Interviewer: A glycine lies in a loop of the target, an ABM domain-containing protein from Actinomycetota, with no side chain to shield its backbone. The binder facing it is a nanobody.

The target sequence is: MLIVTARVRLQTGKSQEFLEAVRVMKPQVMNDPGAIEYSLHRSADEPDMFLFYERYETNEAFDYHLSTAHFKVLAGQIDPLMAVPGEIGMWVEELL

The starting nanobody is: DVQLVESGGGLVQPGGSLRLSCAASGRFFHLSTMGWFRQAPGKAREFVVAINGLGNTNDAVSLEGRFTISRDNAKNTVYLQINSLRPEDTAVYYCASRLGLWGIRFVPPKYFDYWGQGTLVTVSS

How do they meet?

Designer: All structures and binding effects here are computed estimates, which experiments would have to confirm. Numbering runs sequentially along each chain, with no antibody scheme. That glycine is target G86, and it hydrogen-bonds to binder W102 and Y111, both in CDR3. W102 also lies against target V8, F71, I78 and M82, while binder R98 forms a salt bridge with target E87. CDR1 reaches target F62, D63 and M90, and CDR2 reaches F71 and A75.

Interviewer: Each trial mutates the nanobody and is compared with the incumbent, the best design so far. What does I104K in CDR3 do?

Designer: Computed binding goes down sharply. I104 only grazes target D79, and although lysine might seem a natural partner for an aspartate, the mutant has no reliable pose. The isoleucine may support the loop's shape, but that faint contact doesn't explain the loss.

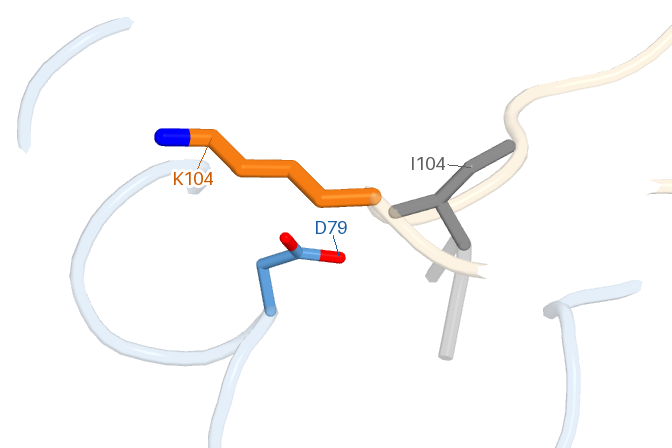
I104K near target D79, with the old side chain in gray, the new one in orange and target residues in blue. Dashes in these pictures mark polar contacts in a single prediction; only those that persist from model to model count as bonds in the text.

Interviewer: What about N52Y and L54M together, in CDR2?

Designer: Computed binding goes down a long way. Binder N52 skims target D79, and L54 rests on the helix bearing F71 and A75. With a bulky tyrosine and a more flexible methionine, no dependable pose emerges. Crowding is possible, but neither mutation can be blamed individually.

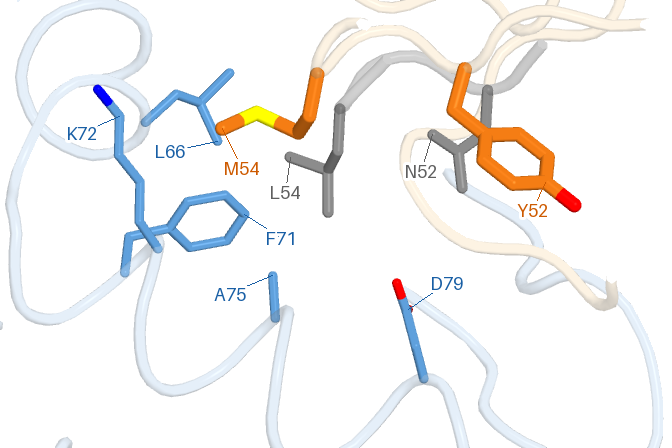
N52Y and L54M with target L66, F71, K72, A75 and D79.

Interviewer: And R98Q in CDR3?

Designer: Computed binding holds about level. Neutral glutamine gives up the salt bridge to target E87 and lies against P85. Binder W102 loses its backbone bond to G86, while F106 settles against target M82, A83 and V84. The gains may offset the losses, and the starting design remains the incumbent.

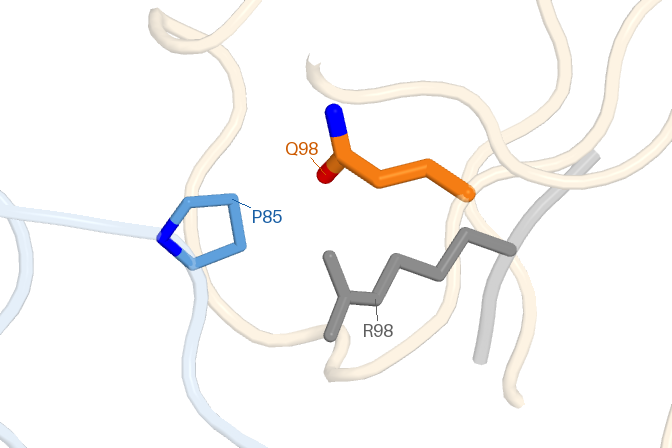
R98Q beside target P85, with the old binder laid onto the new pose.

Interviewer: How does Y111I fare?

Designer: There is no real change in computed binding. Isoleucine keeps the tyrosine's contact with target P85 but has no hydroxyl to offer the G86 backbone. Binder R98 now hydrogen-bonds to the P85 and G86 backbone, perhaps compensating, though H30 loses its bond to target D63. The mutation is left behind.

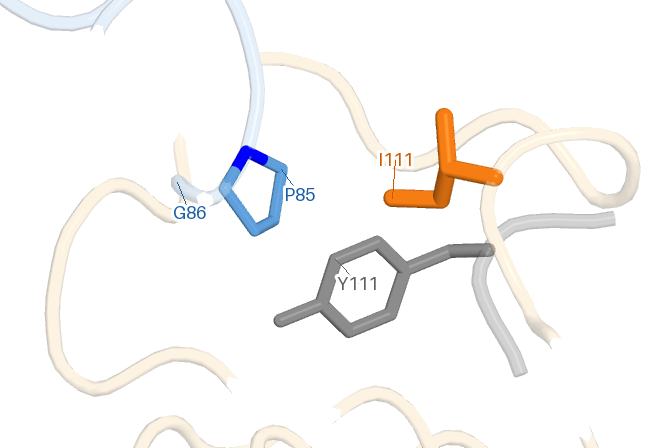
Y111I with target P85 and G86.

Interviewer: What happens with G103F, also in CDR3?

Designer: It leaves computed binding much the same. Binder G103 makes a backbone hydrogen bond to target D79, whereas phenylalanine spreads over I78, D79, M82 and G86. Binder R98 loses its salt bridge, however. There is apparently room for a ring, with no net benefit, so glycine stays.

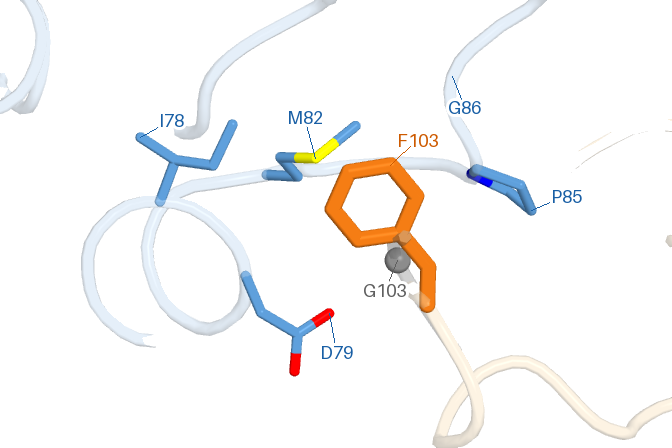
G103F with target I78, D79, M82, P85 and G86.

Interviewer: And R105W, further along the loop?

Designer: Computed binding hardly moves. The arginine only brushes target Q11 and M82, and the tryptophan finds no lasting contact. Elsewhere binder L101 gains target F71, while the R98 salt bridge goes. A large hydrophobic side chain seems to add little without a surface to cover, and the incumbent stands.

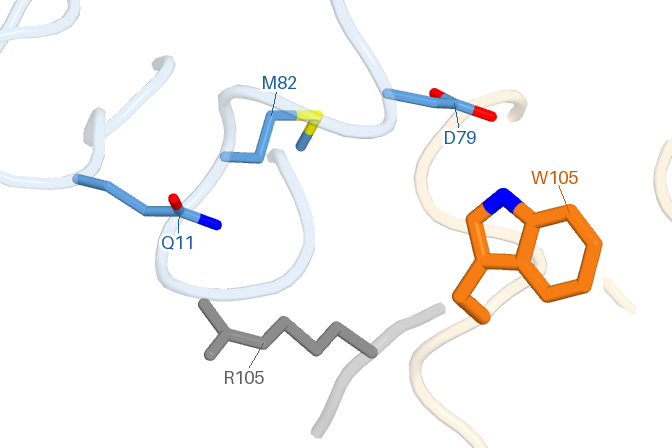
R105W with target Q11, D79 and M82.

Interviewer: What does Y111K do?

Designer: Computed binding goes down steeply. The tyrosine covers target P85 and bonds to the G86 backbone, but the lysine variant cannot be placed with confidence. Since isoleucine is tolerated, losing the hydroxyl is an unlikely cause. More probably the proline needs a hydrophobic partner, and a flexible, charged chain serves poorly.

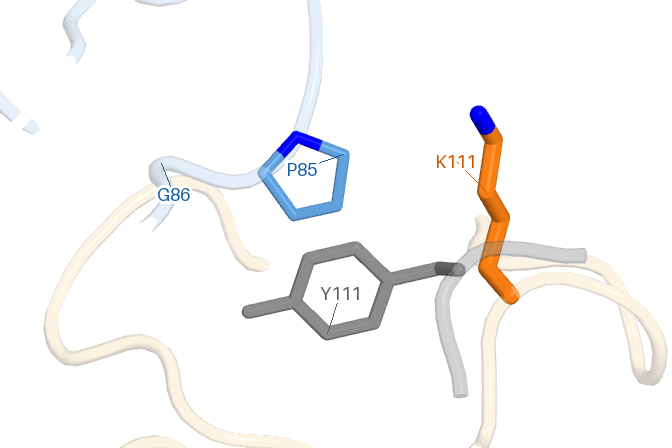
Y111K with target P85 and G86.

Interviewer: What about F106H in CDR3?

Designer: Computed binding goes up, and this becomes the incumbent. Both rings make only glancing contact with target A83, V84 and P85, so the contacts don't account for the gain. A smaller, more polar ring may suit a position at the edge of the interface.

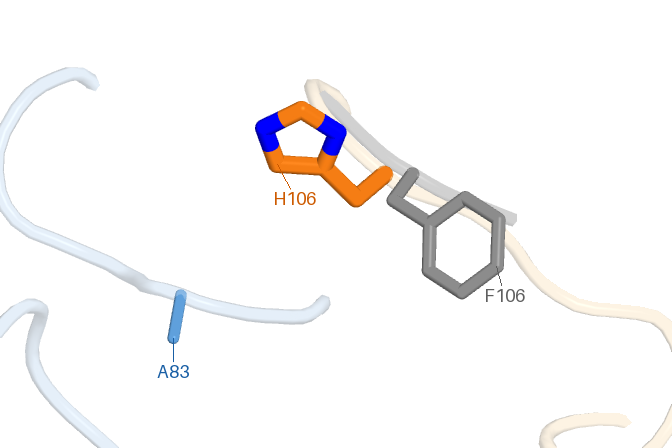
F106H near target A83.

Interviewer: With H106 in place, how does L99F do?

Designer: Computed binding is essentially unchanged. In the incumbent, L99 in CDR3 lies against target I88 and pairs with its backbone. Phenylalanine keeps the packing and reaches M90, but that hydrogen bond disappears, as does the R98 salt bridge. It looks like an even trade, and leucine stays.

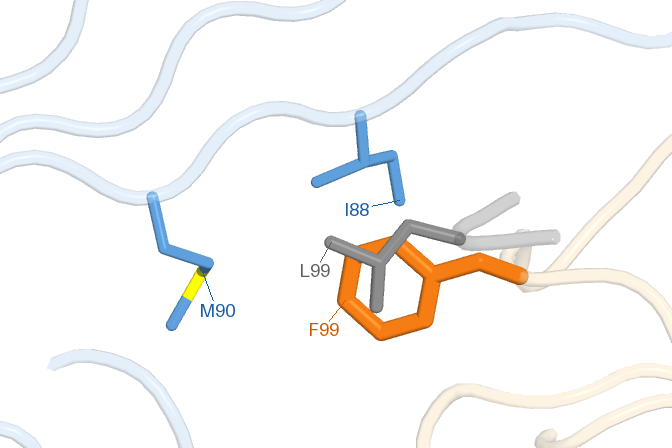
L99F with target I88 and M90.

Interviewer: And L101I with Y111W?

Designer: With this pair, computed binding goes up, and both mutations are carried forward. Binder I101 touches target L66 and I88, just as leucine does. W111 extends the tyrosine's coverage from P85 to V84 and E87, and bonds to the backbone of P85 in place of G86. Binder P108 also gains V84, while G103 loses its bond to D79. The broad indole plausibly suits this stretch, but neither mutation is tested alone, so the credit belongs to the pair.

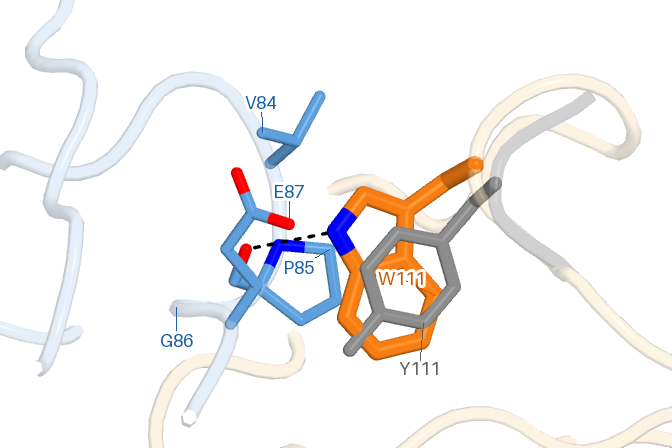
Y111W with target V84, P85, G86 and E87.

Interviewer: What comes of I104T on that incumbent?

Designer: Computed binding goes down heavily. Here I104 hydrogen-bonds through its backbone to target D79, whereas threonine scarcely reaches it. Binder L99 also loses its backbone pairing with I88. Threonine has the same backbone groups, so the effect is presumably indirect. Together with the lysine result, it suggests that isoleucine's hydrophobic bulk helps position the loop.

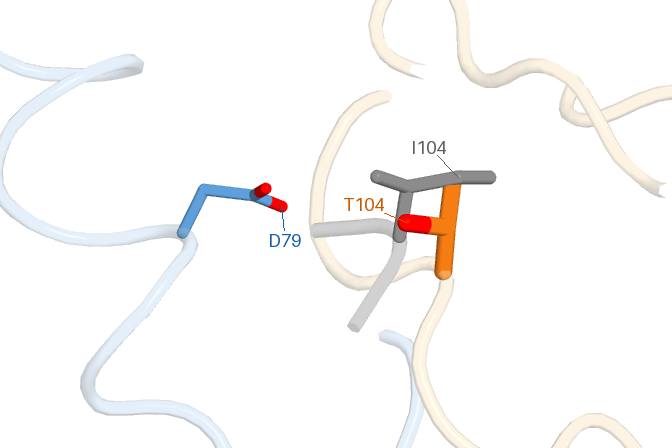
I104T near target D79.

Interviewer: What about W102L?

Designer: Computed binding goes up, giving a new incumbent. The tryptophan contacts target V8, F52, F71, L74, A75, I78 and G86. Leucine keeps F71, A75 and I78, adds M82 and preserves the backbone bond to G86. It touches less of the target yet remains hydrophobic, so it may fill this pocket with less strain.

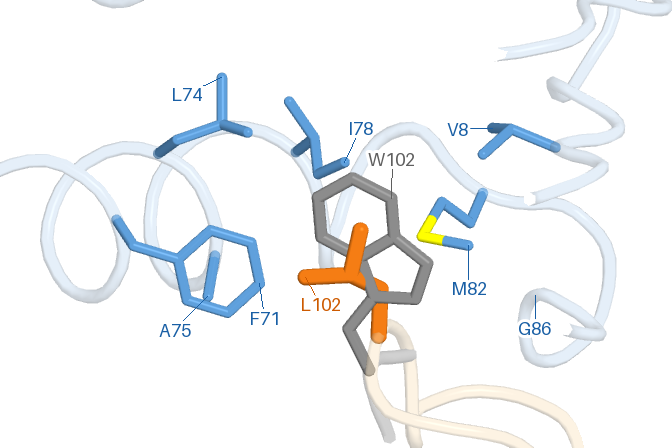
W102L with target V8, F71, L74, A75, I78, M82 and G86.

Interviewer: With L102 adopted, what does R98L do?

Designer: Computed binding goes down by a wide margin. Leucine leaves target E87 without its salt bridge and touches P85 instead. Glutamine also loses that bridge with little effect, albeit in the starting design, so charge alone is an incomplete explanation. The position may need a polar side chain, or the bridge may matter more in this incumbent.

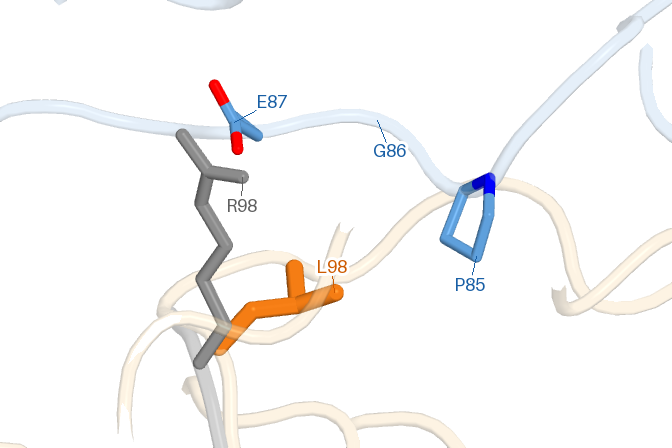
R98L with target P85, G86 and E87.

Interviewer: And R98L combined with I104L?

Designer: Again computed binding goes far down. The incumbent's R98 pairs with target E87 and its I104 bonds to D79, but the double mutant has no trustworthy pose. R98L is damaging by itself, so we learn only that I104L doesn't rescue it.

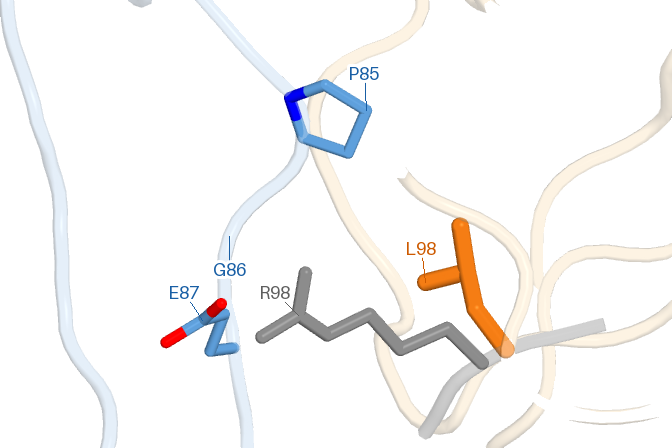
R98L, from the double mutant, with target P85, G86 and E87.

Interviewer: How about L102N with W111V?

Designer: Computed binding goes down markedly, and the pose shifts. Asparagine keeps target M82 and the G86 backbone bond but loses F71, A75 and I78. Valine holds none of the tryptophan's contacts along V84, P85 and E87. Binder I104 and R105 also lose their hydrogen bond and salt bridge to D79. A polar amide in a hydrophobic pocket and a side chain too short for the loop could each contribute, and the trial can't separate them.

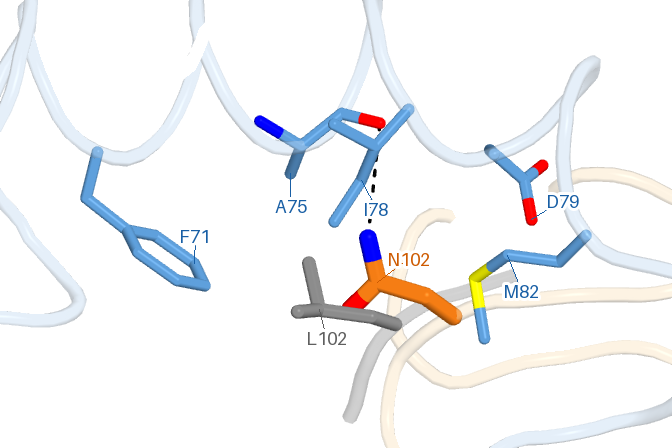
L102N with target F71, A75, I78, D79 and M82.

Interviewer: What does V107W in CDR3 do?

Designer: It sends computed binding down substantially. Valine touches target P85, and tryptophan adds A83 and V84. But binder R98 loses its salt bridge to E87, and L99 its backbone pairing with I88. Similar losses are tolerated with L99F, so they may not be the whole story. The bulky ring perhaps pushes CDR3 out of its preferred seat.

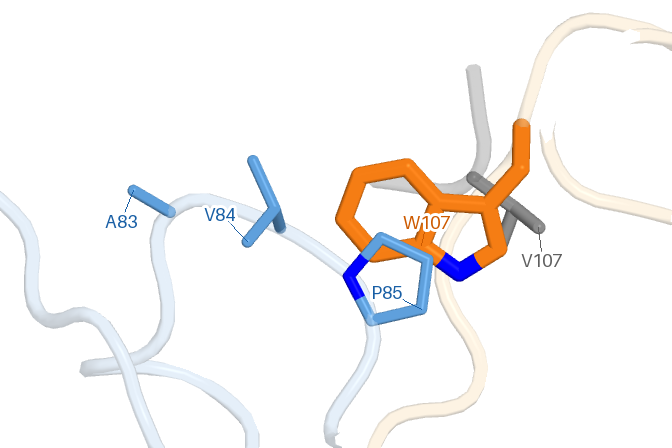
V107W with target A83, V84 and P85.

Interviewer: And H30Y in CDR1?

Designer: Computed binding stays about where it is. Both side chains hydrogen-bond to target D63, and tyrosine also leans against it. Either polar ring seems adequate, and the incumbent keeps histidine.

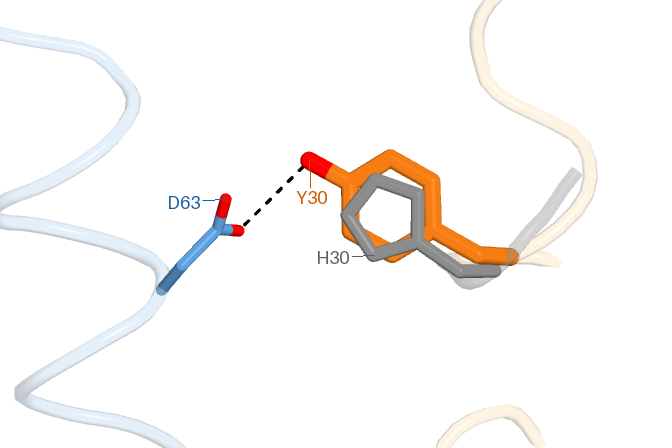
H30Y with target D63.

Interviewer: Which design is best overall?

Designer: The one carrying L101I, W102L, F106H and Y111W. Its computed binding is far above the starting design's, and its interface is predicted with confidence.

Its sequence is: DVQLVESGGGLVQPGGSLRLSCAASGRFFHLSTMGWFRQAPGKAREFVVAINGLGNTNDAVSLEGRFTISRDNAKNTVYLQINSLRPEDTAVYYCASRLGILGIRHVPPKWFDYWGQGTLVTVSS

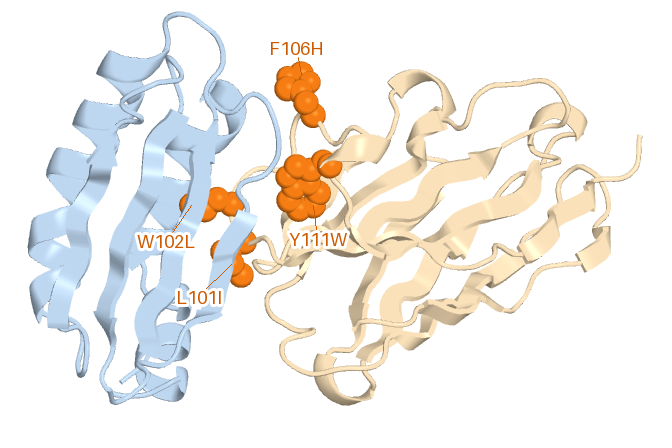
The whole final complex, with the target in pale blue, the binder in pale orange and side chains that differ from the start as orange spheres.

Interviewer: So what does this target want from a binder?

Designer: The predictions favor a CDR3 that combines well-fitted hydrophobic side chains with backbone hydrogen bonds. Binder position 102 does best with leucine against target F71, A75, I78 and M82, its backbone paired with G86. Aliphatic residues at binder 99 and 101 cover target I88 and L66. Position 111 favors a hydrophobic partner for target P85, with tryptophan, alongside I101, in the best design.

Around that core, they favor binder R98 facing target E87, I104 and R105 beside target D79, and histidine over phenylalanine at binder 106. In CDR1, F28 and L31 cover target M90, and a polar ring at 30 serves target D63.

They argue against lysine or threonine at binder 104, lysine at 111, leucine at 98 and tryptophan at 107, and against the pairs N52Y with L54M and L102N with W111V. Extra bulk is no dependable route to stronger predicted binding here, since larger side chains often gain contacts while others are lost elsewhere along the loop.